Researcher: The target is a PNPLA domain-containing protein from Heterotrichida, possibly just one domain of it: MWRRIILLFAISGAYALNGNCRVLAIGGGTERGAYEAGAIYGLINNLPAGQAEYDVVTGVGIGAINAMIVASYPQGQESQAAAKLQSFWTSFTAGTLYSDWIGGLVTGLLYESGLFDTSPMKKTIKGLSPATKFPRWIGVGCTDLISGNYVFFNSTGQTLANMQTAIYASASDPGIFPLVKLNNFQLVSGAIKFSVDILDAVNACYQLGYSQQQIIIHSILGAGLKLKTVDAINYKTLQVLMRYFEIAAYDTFMQVLEDAGHDFPLIDMQYTIYPSNGLNHTLYPYDFTPAELIQEFNLGQADALKQIKTSLITE

The starting design is a 65-residue minibinder: YKKTPEEEEIVRPAIELAFKVLQSLIANAMSLDPGSPDGRVAHGAADAGMKFMMVLLRKFEEERQ

Where does it sit?

Modeller: Mostly its second helix lies across the target, from a hydrophobic patch around L105, L109 and L115, past the loops carrying I176 and P285, to a helix bearing T252 and D259. All structures and outcomes here are computed, not measured. Each mutant is compared with the reference, the best design so far.

Researcher: What does L to E at binder position 56 do to affinity?

Modeller: It lowers predicted affinity sharply. L56, in the second helix, nestles against the target's L105, L109 and L115, and the glutamate mutant has no reliable binding pose. Burying a charge among leucines is probably too costly, so L56 stays.

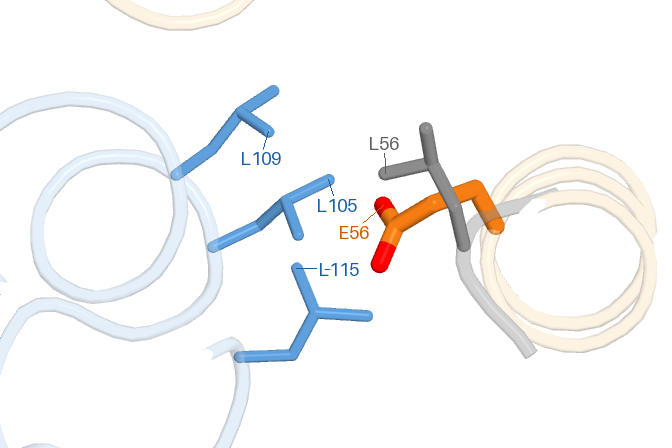
L to E at 56, overlaid on the earlier pose near target L105, L109 and L115, with the old side chain gray, the new one orange and target residues blue. These views use one predicted model apiece and draw its polar contacts as dashes; the text counts only contacts that most of the models share.

Researcher: What's the verdict on G to N at 44 with K to R at 51?

Modeller: Favourable: predicted binding improves, and this becomes the reference. Both lie in the second helix. G44 only grazes the target's I192, whereas asparagine rests against it and hydrogen-bonds to the backbone of A191 and I192. Arginine keeps the lysine's contact with target P285 and adds a salt bridge to E31, although binder R58 loses its bridge to D287. Either new polar link could explain the gain.

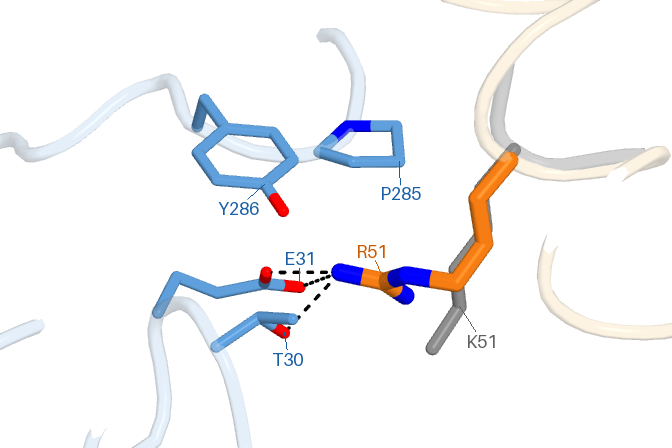
K to R at 51, with target T30, E31, P285 and Y286.

Researcher: Suppose we introduce R to Y at 40. What happens to binding?

Modeller: Predicted binding stays put, and so does the reference. R40, early in the second helix, touches the target's T252 and Q255 and pairs with D259. Tyrosine gives up that salt bridge but hydrogen-bonds to S195 and leans on T252 and V256, apparently an even trade.

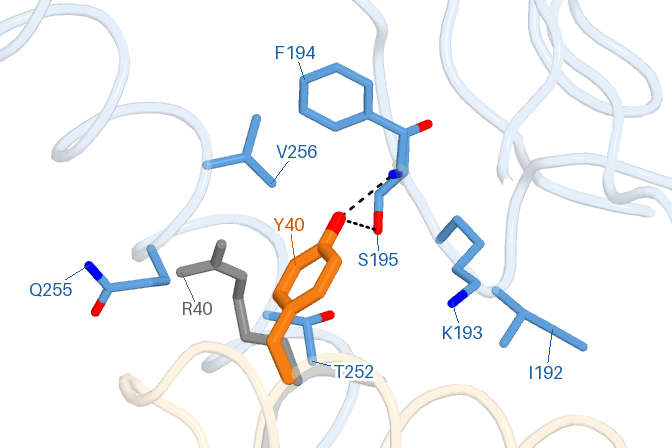
R to Y at 40, with target residues including S195, T252, Q255 and V256.

Researcher: How do A to D at 14 and R to L at 51 affect affinity?

Modeller: Predicted affinity falls steeply, with no dependable pose, so neither is kept. A14, in the first helix, sits against the target's L109, an unwelcoming neighbour for aspartate. Leucine at 51 cannot form the salt bridge to E31. Either change could be responsible.

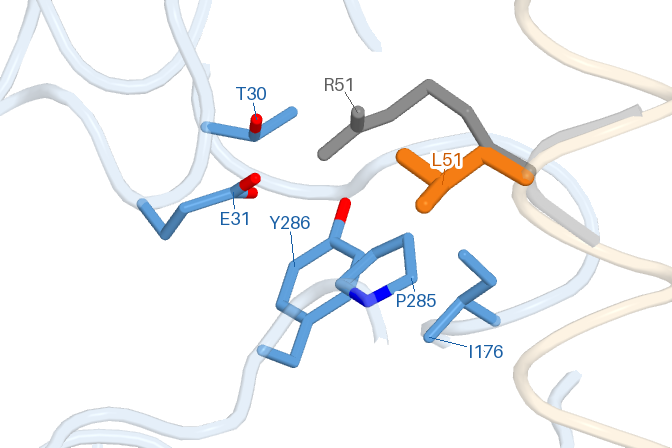
R to L at 51, overlaid on the earlier pose near target E31, I176 and P285.

Researcher: And the verdict on R to Y at 40 with A to I at 46?

Modeller: Strongly unfavourable: predicted binding is much weaker, no pose is trustworthy, and the reference stands. The tyrosine is tolerated alone, which points to the isoleucine or the combination. A46, in the second helix, lies against the target's F245, and a bulkier, branched side chain may not fit.

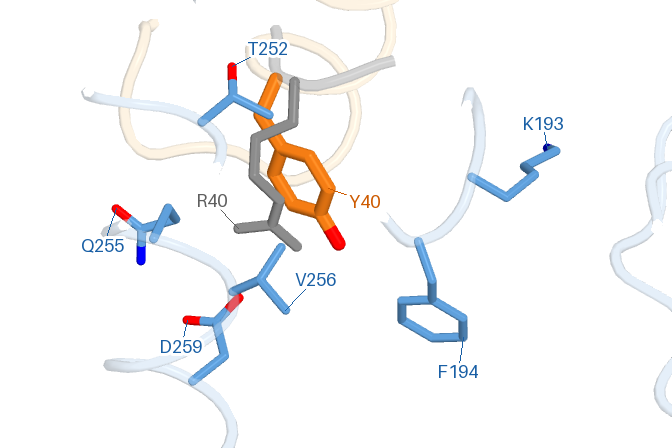
R to Y at 40, with target residues including T252, Q255, V256 and D259.

Researcher: What happens to binding with R to A at 40?

Modeller: It is predicted to stay about level, so we keep R40. Alanine still touches the target's T252 but loses Q255 and the bridge to D259. Together with the tyrosine result, this suggests that the salt bridge contributes little overall.

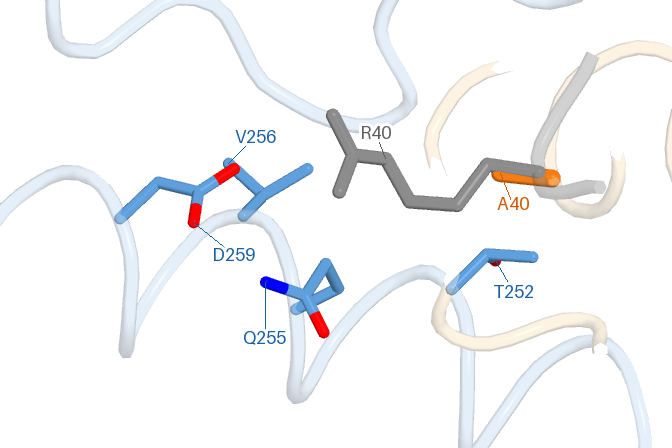
R to A at 40, with target T252, Q255, V256 and D259.

Researcher: What do Y to H at 1 and I to A at 10 do to affinity?

Modeller: They raise predicted affinity, and both enter the reference. At the binder's tip, histidine lies on the target's G103 and G104 just as tyrosine does. Position 10, in the first helix, only brushes L110 either way. Elsewhere, binder V11 gains target L109 and V55 regains I176, while H43 loses its hydrogen bond to Y244 and A46 leaves F245. The binder may settle differently, but the mutated residues' own contacts don't explain the gain.

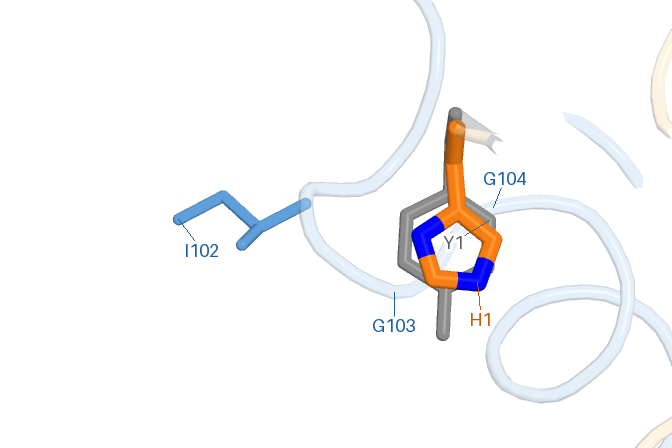
Y to H at 1, with target I102, G103 and G104.

Researcher: What's the verdict on F to V at 52 with L to E at 56?

Modeller: Very unfavourable: predicted binding drops far, with no credible pose, and both are discarded. F52, in the second helix, covers the target's L115, G175 and I176, and valine would fill less of that space. But glutamate at 56 is highly damaging by itself, so we can't judge the valine.

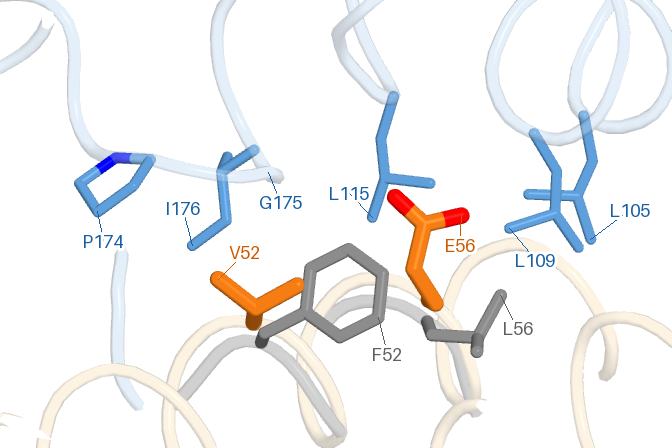
F to V at 52 and L to E at 56, overlaid on the earlier pose near target L105, L109, L115 and I176.

Researcher: Say we introduce V to W at 11 and M to K at 54. What happens?

Modeller: Predicted binding decreases greatly and the pose becomes uncertain, so the reference is unchanged. V11, in the first helix, fits against the target's V106, L109 and L110, where tryptophan may be too large. M54, in the second, rests on P285, and lysine brings a charge to that nonpolar contact. The two effects can't be separated.

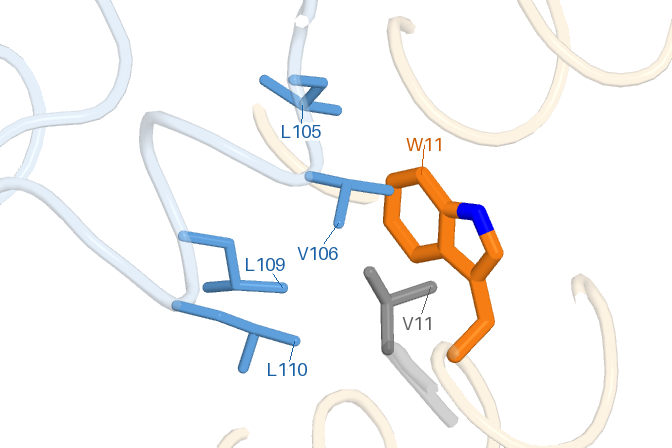
V to W at 11, with target L105, V106, L109 and L110.

Researcher: What does D to M at 47 do to affinity?

Modeller: It raises predicted affinity, giving a new reference. Neither side chain at this second-helix position makes a lasting target contact. One turn away, though, binder R51 gains hydrogen bonds to target T282 and contact with I176, while R51 and M54 leave P285 and V55 leaves I176. Removing the nearby negative charge may free the arginine to engage the target, and methionine also suits a helix better than aspartate.

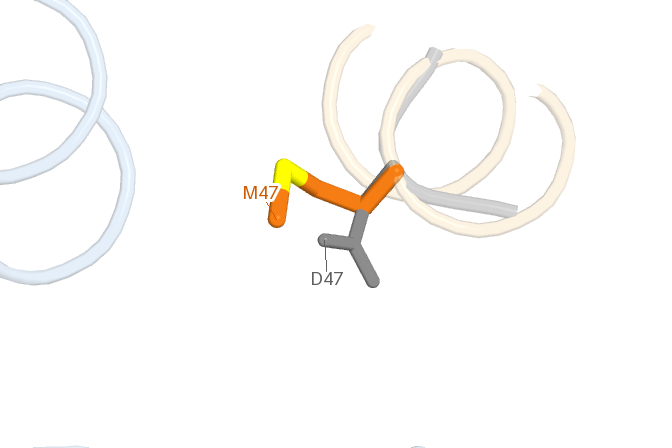
D to M at 47, with no target residue close enough to be drawn.

Researcher: Your verdict on K to L at 3 with L to E at 17?

Modeller: Favourable: modelled binding improves, and the reference takes both. In the opening loop, leucine just grazes the target's V106, where lysine has no stable contact. Position 17, in the first helix, has no persistent partner on the target before or after. Binder R51 also loses I176, and E62 loses its packing against Y284. These contacts don't account for the improvement.

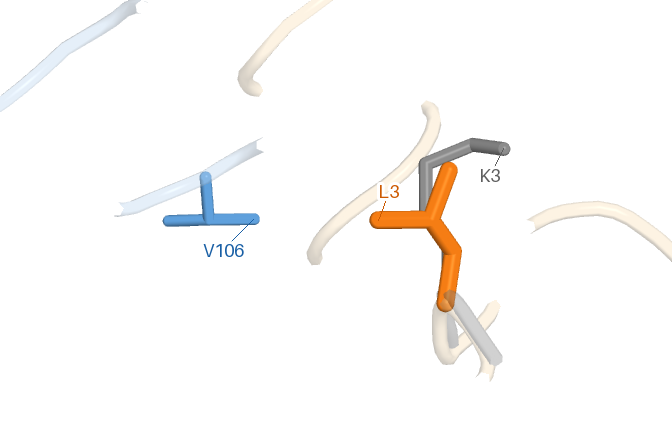
K to L at 3, with target V106.

Researcher: If we introduce H to T at 43 and N to H at 44, what happens to binding?

Modeller: It is predicted to hold steady, so neither is adopted. The smaller threonine keeps the target's A248 but loses T252. Histidine at 44 keeps the hydrogen bond to the A191 backbone, drops the one to I192, and spreads over A191, I192, T252 and F253. The extra packing may offset the losses.

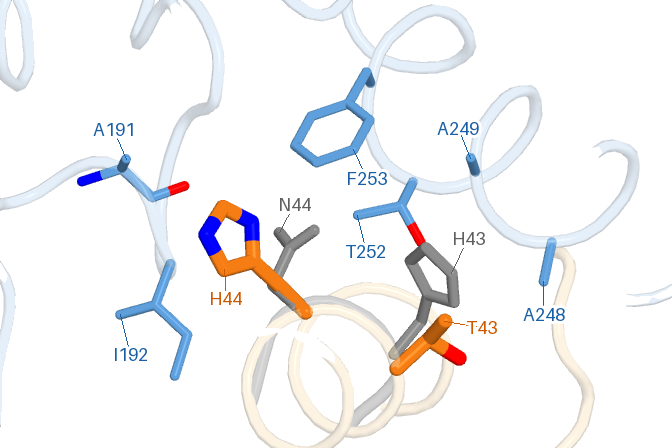
H to T at 43 and N to H at 44, with target residues including A191, I192, A248, T252 and F253.

Researcher: What do S to E at 24 and R to K at 58 do to affinity?

Modeller: Nothing meaningful in the prediction, and the reference remains. Position 24, in the first helix, has no regular target contact as either residue. Lysine at 58, in the second, lies along the target's L283 and Y284 as arginine does, though the backbone hydrogen bond to Y284 goes. A long positive side chain of either kind seems adequate.

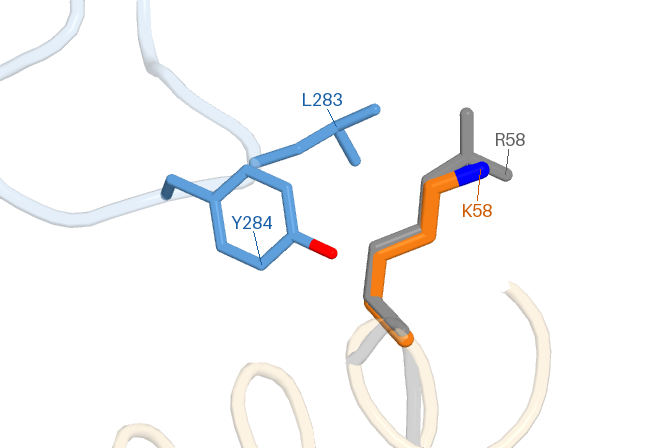
R to K at 58, with target L283 and Y284.

Researcher: And the verdict on G to D at 35 with F to K at 52?

Modeller: Unfavourable, with far weaker predicted binding, so neither is kept. In the loop between the helices, aspartate loses glycine's faint contact with target Q255. Lysine at 52 still touches I176, forms a salt bridge with D173 and hydrogen-bonds to the P174 backbone, but gives up L115 and G175. Binder R40 also loses T252, V256 and D259. The new polar links may not repay the loss of the aromatic ring, though the loop mutation could share the blame.

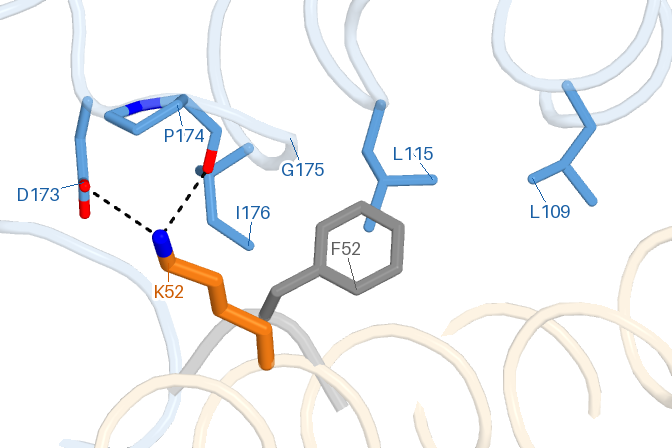
F to K at 52, with target residues including L115, D173, P174, G175 and I176.

Researcher: Which design comes out best overall?

Modeller: The one carrying H1, L3, A10, E17, N44, M47 and R51. It is predicted to bind far better than the start, with a confidently modelled interface: HKLTPEEEEAVRPAIEEAFKVLQSLIANAMSLDPGSPDGRVAHNAAMAGMRFMMVLLRKFEEERQ

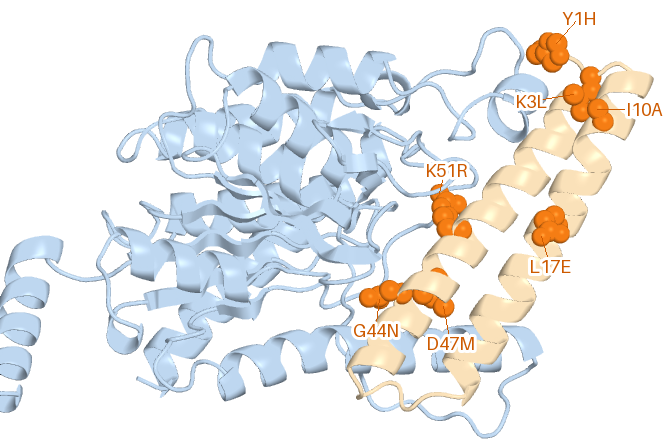
The final complex, with the target pale blue, the binder pale orange and side chains that differ from the start as orange spheres.

Researcher: So what does this target want from a binder?

Modeller: The predictions favour a nonpolar face against the target's L105, V106, L109, L110 and L115. Leucine at binder position 56 has the clearest support, accompanied by compact V11 and A14, aromatic F52 and F60, and V55.

Around that face, they favour polar partners: asparagine at 44 for the target backbone at A191 and I192, arginine at 51 for E31 and T282, and lysine at 59 for D100. Methionine does better than aspartate at 47, while position 40 is forgiving and 58 appears to accept arginine or lysine.

Above all, they argue against glutamate at 56. Charge at 14, 52 or 54, extra bulk at 11 or 46, and leucine at 51 also look risky, though that evidence comes only from paired mutations.